# A nanobody against a Dreissena polymorpha C1q domain-containing protein

Target sequence: MFIISEQSVPLVIFHALLHTGITKHRLPGNQAVAFKTVLVNEGRGYDPATGNFMASVAGVYMFTVQYCPDANSYVYLEITHEGKPLQRSKHFNKDTEVCVSMQAFAKVAMGEKVWVRSLSSGDIWLYQRESYQWNSFAGFLVHL

Starting nanobody: EVQLVESGGGLVQAGGSLRLSCVASGITLSGKALAWYRQPPGNERDWVARISKFGTNYADSVKGRFTVSRDNAKNTLYLQMNSLEPEDTATYYCWDSEEDIWGQGTLVTVSS

Predicted starting complex, target first:
């Protein structure tokens, strides 16, 4: 008779928002977007100063981004793994209160980084409202 | 072909005024978010002003001195620059965020 033990996946999870207390964010083009308000950072892989997640455990990760373009603004973002695209979306907010989300899954080796970057050559404008427009970057380890 | 062409740059004394123009061809500027940038000699390009259909935004260094506007009939974006300072010396560019295109720039030199 076997005893079968279930191997648990280590808890690695982060969830961060753009800096709270500022409603309109102007971010430079062609640069990483730093989500500076950390809600969760188990495993301590997310660095709010750079906006980078660095995997402390190799495995399959899910990443998710929500972004809320300012009215009359184009925003073009990428979830990036070691400089290579995992997911991209571009959205124009004509005149409404809209947010867009995008997700990716990836195998990430120990020490590899994932971040969000702007693909626009000029500045992008994001709008943050505490009640219903949250710009966020999050991810977690799904499987080893 | 889509183009943005800046003009109106030149040499001006400190305290003076200039109006820059950015004329678009191949696209319509009406209703778009558009911006002015500047690149001082030997430095990086800096954001100056933005216009959208809901309003305008300015860099702190130019607030109260610069005004961005557009004339839809002429398909032209303007930057009115008043109370110019030597630190405003730069090549000025317009940018269309939708097409992600830049003009070739117009040089503004402010002498003390």
């Amino acid at each position: 008779m076997f005893i079968i033990s279930e191997q648990s996946v280590p808890l690695v999870i982060f969830h961060a928002l753009l800096h709270t207390g500022i409603t309109k964010h102007r971010l430079p083009g062609n640069q990483a977007v730093a989500f500076k308000t950390v809600l969760v950072n188990e495993g301590r892989g997310y660095d709010p100063a750079t906006g980078n997640f660095m995997a402390s455990v190799a495995g399959v990760y899910m990443f998710t981004v929500q972004y809320c373009p300012d009215a009359n603004s184009y925003v073009y973002l990428e979830i990036t793994h070691e400089g290579k695209p995992l997911q991209r979306s571009k959205h124009f907010n004509k005149d409404t209160e809209v947010c867009v989300s995008m997700q990716a899954f990836a195998k990430v080796a120990m020490g590899e980084k994932v971040w969000v970057r702007s693909l626009s050559s000029g500045d992008i404008w994001l709008y943050q409202r505490e009640s219903y427009q949250w710009n966020s970057f999050a991810g977690f380890l799904v499987h080893l | 072909e889509v183009q943005l062409v800046e003009s109106g740059g030149g040499l001006v004394q400190a305290g003076g005024s200039l109006r820059l123009s950015c004329v678009a061809s191949g696209i319509t500027l009406s209703g778009k978010a558009l911006a002015w940038y500047r690149q001082p000699p030997g430095n990086e390009r800096d954001w100056v002003a933005r216009i959208s259909k809901f309003g305008t935004n300015y860099a702190d260094s130019v607030k109260g001195r610069f005004t961005v506007s557009r004339d839809n009939a002429k398909n032209t974006l303007y930057l009115q620059m008043n109370s110019l300072e030597p630190e405003d010396t730069a090549t000025y560019y317009c940018w269309d965020s939708e097409e992600d295109i830049w003009g070739q720039g117009t040089l503004v030199t402010v002498s003390s």

The site on this C1q domain-containing protein includes strand residues Lys24, Arg26, Asn72 to Tyr74, Phe92 and Trp125, and loop residues Asp70, Ala71, Lys94, Asp95 and Leu119 to Asp123. Numbering is sequential along each chain, and every substitution is in the nanobody. All structures and outcomes are computed, with nothing measured in a lab.

## CDR3 and the target's Tyr74

Trial 1. What does Glu98→Trp do in CDR3?

Result: Predicted binding is improved. Glu98 hydrogen-bonds to and rests against the target's Tyr74. Tryptophan gives up the bond but lies against both Tyr74 and Phe92, suggesting that this aromatic patch rewards a broad ring. This becomes the best design so far.

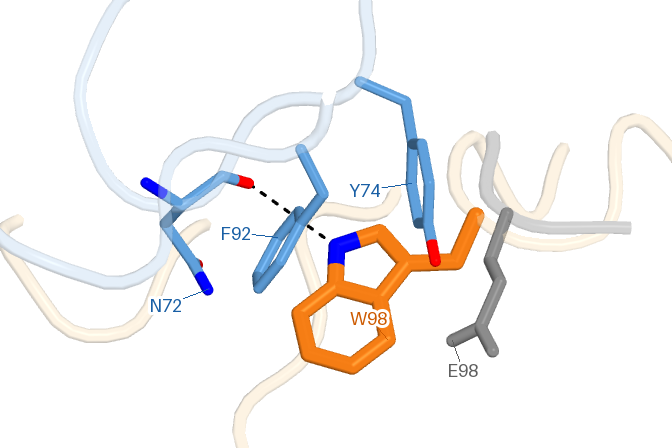
Glu98→Trp, with the old side chain gray, the new one orange and the target's Asn72, Tyr74 and Phe92 blue. Throughout, dashed lines are the polar contacts of just the one model drawn; the text follows the consensus of the predictions, so the two can differ.

Trial 2. How does Ser97→Gly/Asp100→Gly compare with that design?

Result: The predicted effect is strongly negative, and no reliable pose emerges. Ser97 only grazes the target's Tyr74, whereas Asp100 hydrogen-bonds to both the backbone and side chain of the target's Ser121. Losing those bonds may matter, as may the flexibility of two glycines.

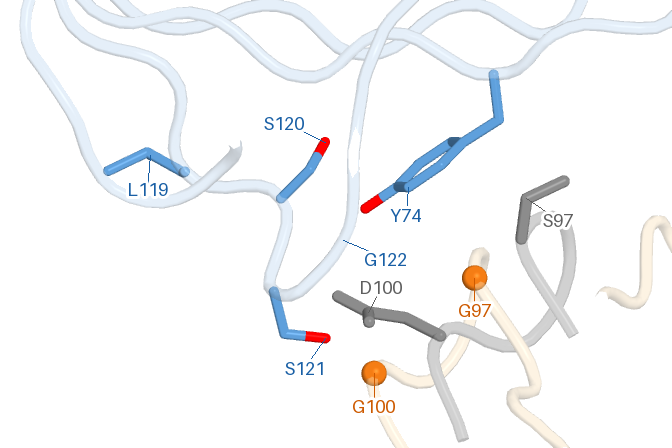
Ser97→Gly/Asp100→Gly near the target's Tyr74 and Leu119 to Gly122.

## CDR2 and the target's Asp70 to Ser73

Trial 3. What follows from Arg50→Thr in CDR2?

Result: The variant is predicted to bind far more weakly and cannot be placed with confidence. Despite lying near the target's positive Lys24, Arg50 forms a salt bridge with Asp70, hydrogen-bonds to Ser73 and rests against Trp125. Threonine, short and neutral, probably cannot cover these roles.

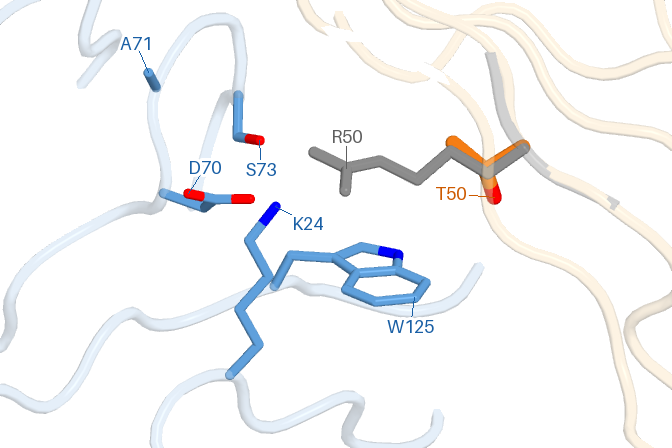
Arg50→Thr, laid onto the earlier pose, beside the target's Lys24, Asp70, Ser73 and Trp125.

Trial 4. What about Phe54→Trp/Asp100→Met?

Result: Predicted binding is greatly reduced, with the pose uncertain. Phe54 in CDR2 sits against the target's Ala71, Asn72 and Asp95. A larger ring might crowd them, while methionine lacks aspartate's hydrogen-bonding oxygens. Either substitution could be responsible.

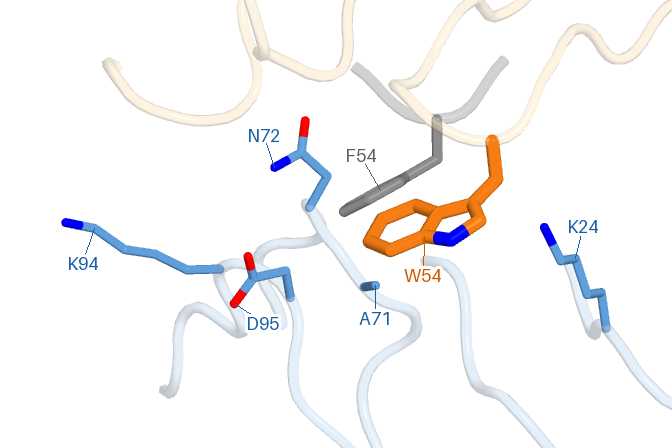
Phe54→Trp near the target's Ala71, Asn72 and Asp95.

Trial 5. How does Phe54→Trp/Asp100→Gly fare?

Result: The predicted effect is again strongly negative, without a dependable pose. Glycine adds no bulk, so an oversized residue at 100 cannot explain both trials. Both remove the aspartate that holds the target's Ser121, but both also introduce Trp54.

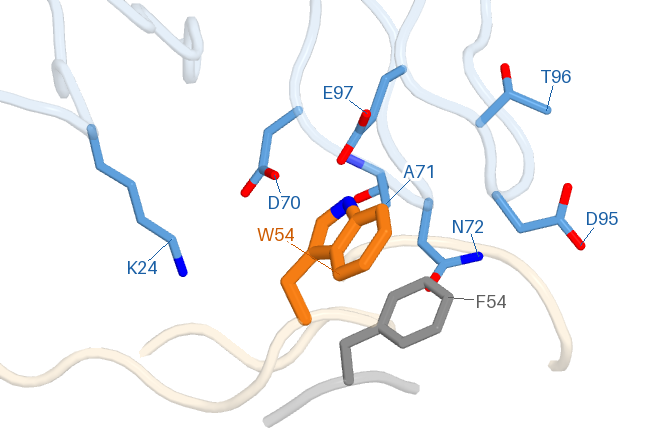
Phe54→Trp with the target's Asp70 to Asn72 and Lys94 to Glu97.

Trial 6. What happens with Ser52→Phe/Phe54→Leu?

Result: The model predicts much weaker binding. Ser52 fits against the target's Asn72, but Phe52 only brushes it, and Leu54 keeps no consistent contact. The nanobody's Gly31 and Lys53 lose their backbone hydrogen bonds to Asn72, and its Ala33 loses contact too. Moving the ring to position 52 seems to disturb the whole cradle around Asn72.

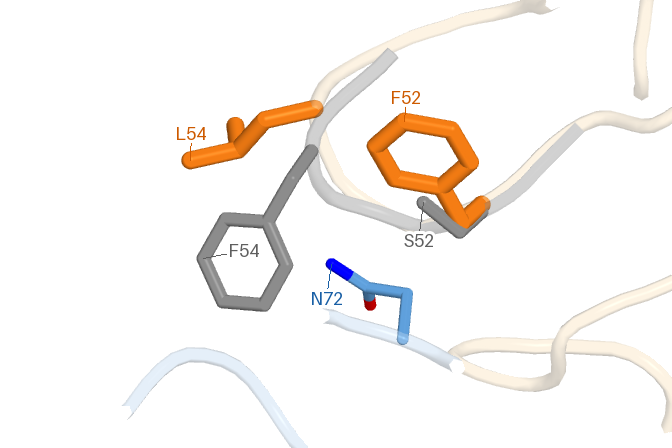
Ser52→Phe/Phe54→Leu at the target's Asn72, with the old binder laid onto the new pose.

Trial 7. What is the effect of Gly31→Ile/Arg50→Val?

Result: Predicted binding is sharply reduced, and the model finds no convincing pose. Gly31 in CDR1 reaches the target's Asn72 through its backbone, an arrangement a branched side chain could hinder. Valine cannot form Arg50's salt bridge, which might be explanation enough.

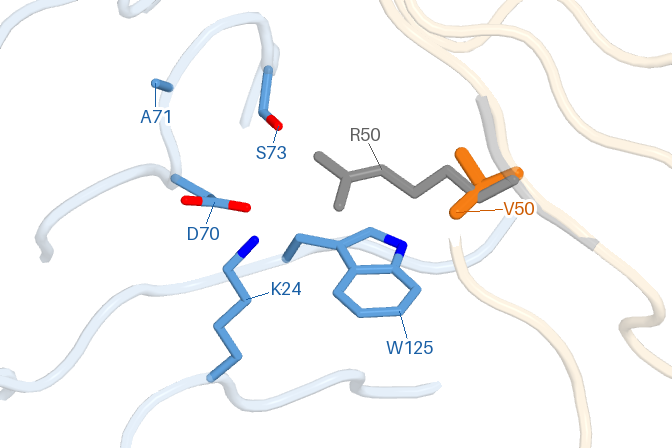
Arg50→Val, laid onto the earlier pose, near the target's Asp70, Ser73 and Trp125.

Trial 8. What does Phe54→Ile do alone?

Result: The predicted effect is negative. Of the three target residues under Phe54, isoleucine only skims Ala71, and the nanobody's Ala33 slips off the target's Asn72. Being hydrophobic is apparently not enough here.

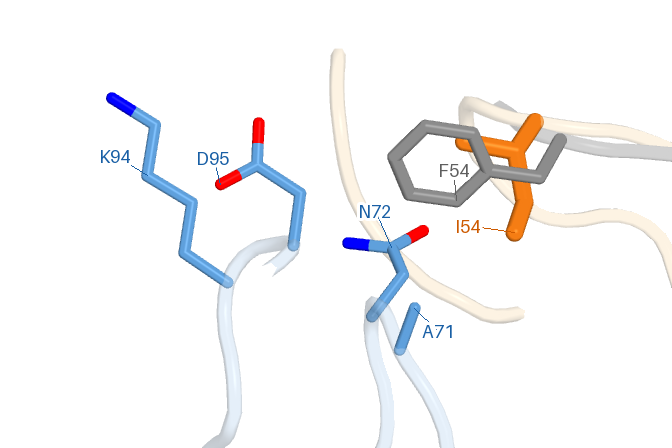
Phe54→Ile beside the target's Ala71, Asn72 and Asp95.

Trial 9. How about Arg50→Ser/Phe54→His?

Result: This pair is predicted to bind far more weakly, with no trustworthy pose. Histidine keeps a ring opposite the target's Ala71 and Asn72, though a smaller, more polar one. Serine removes the charge that pairs with the target's Asp70, so histidine's own effect stays unknown.

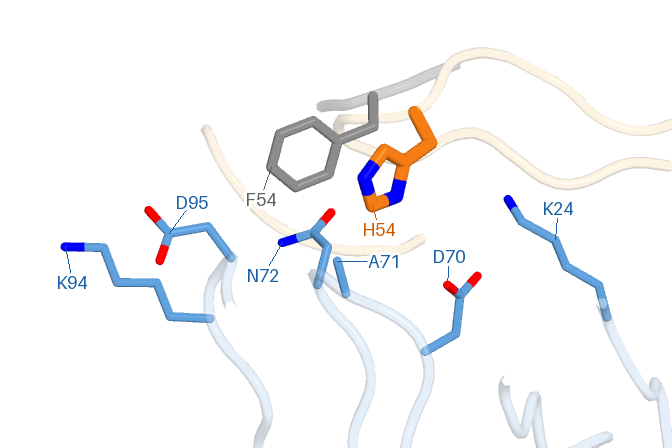
Phe54→His, laid onto the earlier pose, near the target's Ala71, Asn72 and Asp95.

Trial 10. What comes of Arg50→Lys/Asp100→Ile?

Result: The predicted effect is strongly negative, and the pose is unresolved. Lysine keeps the positive charge but lacks arginine's flat, multi-donor tip. Isoleucine's side chain cannot hydrogen-bond to the target's Ser121, however, so this is no clean test of lysine.

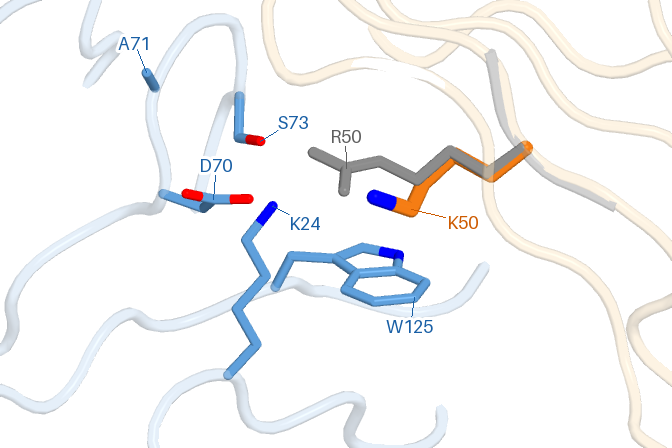
Arg50→Lys, laid onto the earlier pose, by the target's Lys24, Asp70, Ser73 and Trp125.

Trial 11. And Phe54→Val alone?

Result: Predicted binding is reduced. Valine makes only glancing contact with the target's Ala71 and Asn72 and misses Asp95. As with isoleucine, a short, branched side chain seems a poor stand-in for the flat ring.

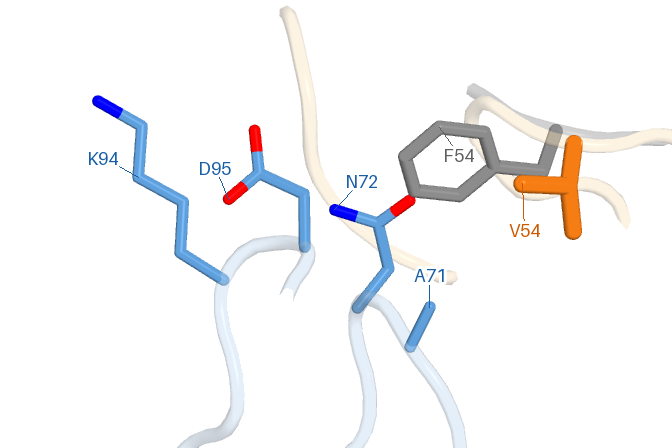
Phe54→Val next to the target's Ala71, Asn72 and Asp95.

## Across CDR2 and CDR3

Trial 12. What does Asn57→Tyr/Asp100→Asn do?

Result: The design is predicted to bind much more weakly and has no well-defined pose. Asn57 in CDR2 lies against the target's Trp125, where tyrosine may be too bulky. Asn100 keeps aspartate's shape but loses its charge, and the two effects cannot be separated.

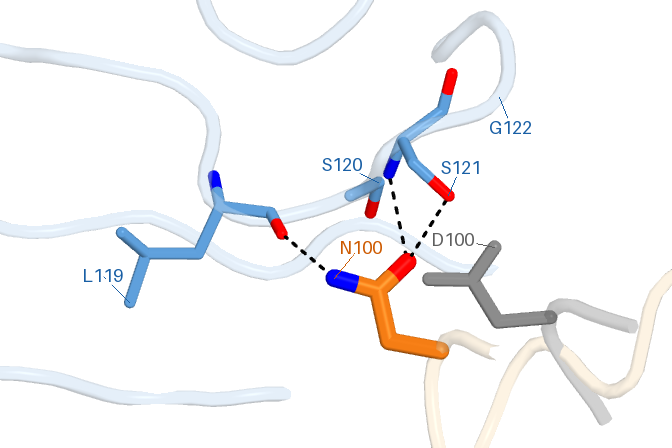
Asp100→Asn facing the target's Leu119 to Gly122.

Trial 13. How does Ser97→Ala/Asp100→Asn compare?

Result: Predicted binding is greatly reduced. Yet Ala97 settles against the target's Tyr74, and Asn100 hydrogen-bonds to the target's Ser121 and Leu119 backbone.

Elsewhere, the nanobody's Gly31 and Ala33 let go of the target's Asn72, and its Tyr37 loses a hydrogen bond to the target's Asp123. New contacts appear, including a salt bridge from the nanobody's Asp46 to the target's Arg26. The local contacts do not explain the drop, but the wider shift may. The best design so far still carries only Glu98→Trp.

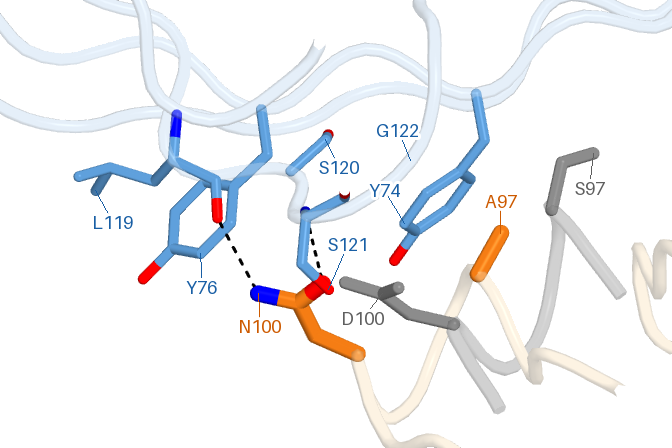
Ser97→Ala/Asp100→Asn near the target's Tyr74 and Leu119 to Gly122.

Trial 14. What follows from Lys53→Asp/Ser97→Asn?

Result: This variant is predicted to bind more tightly and becomes the best design so far. Asp53 keeps lysine's contact and backbone hydrogen bond with the target's Asn72. Where Ser97 only grazes the target's Tyr74, Asn97 rests against it and hydrogen-bonds to its backbone.

The nanobody's Ala33 also gains a backbone-to-backbone bond with the target's Asn72, while its Trp95 and Asp100 pick up the target's Asp123 and Ser120, respectively. Asn97's new bond is a plausible cause, but neither substitution is tested alone.

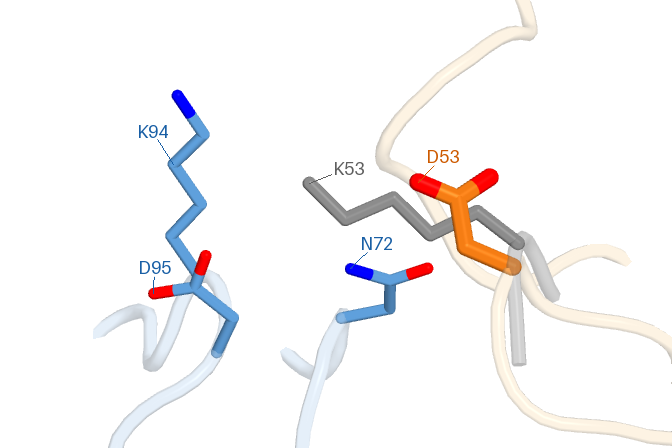
Lys53→Asp near the target's Asn72, Lys94 and Asp95.

Trial 15. What does Arg50→Asn do to this design?

Result: The predicted effect is strongly negative. Asparagine loses the links to the target's Asp70 and Ser73 and scarcely reaches Trp125. The nanobody's Gly31 and Ala33 lose their hydrogen bonds to the target's Asn72, and its Tyr37 no longer lies snugly against the target's Asp123. Arg50 thus appears to steady the wider interface.

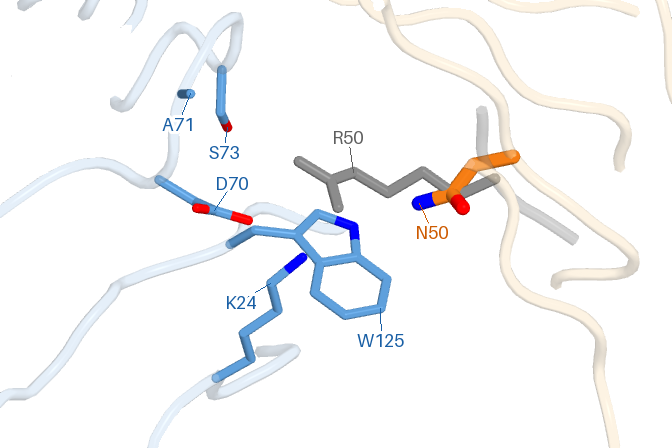
Arg50→Asn beside the target's Lys24, Asp70, Ser73 and Trp125.

## The whole interface

The best design overall carries Lys53→Asp/Ser97→Asn/Glu98→Trp. It has a confidently modelled interface and is predicted to bind far more tightly than the starting nanobody.

Final sequence: EVQLVESGGGLVQAGGSLRLSCVASGITLSGKALAWYRQPPGNERDWVARISDFGTNYADSVKGRFTVSRDNAKNTLYLQMNSLEPEDTATYYCWDNWEDIWGQGTLVTVSS

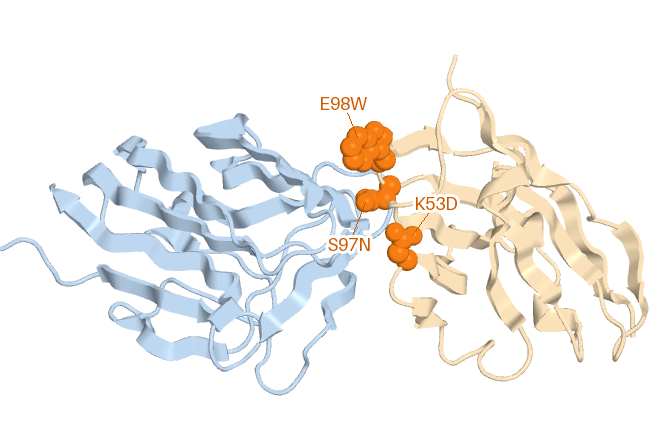
The final complex, with the target pale blue, the binder pale orange and the substituted side chains as orange spheres.

The predictions favor a nanobody with arginine at 50, spanning the target's Asp70, Ser73 and Trp125, and phenylalanine at 54, covering Ala71, Asn72 and Asp95. They favor tryptophan at 98 against the target's Tyr74 and Phe92 and, as a pair, aspartate at 53 with asparagine at 97.

Aspartate at 100, gripping the target's Ser121, looks worth keeping, as do small residues at 31 and 52 around the target's Asn72, though none of these is changed alone. The framework's Tyr37, Trp47 and Trp102 and CDR3's Trp95 also carry contacts but go untested. Above all, the predictions argue against short, neutral side chains at 50, branched aliphatic ones at 54, and changes that loosen the backbone hydrogen bonds to the target's Asn72.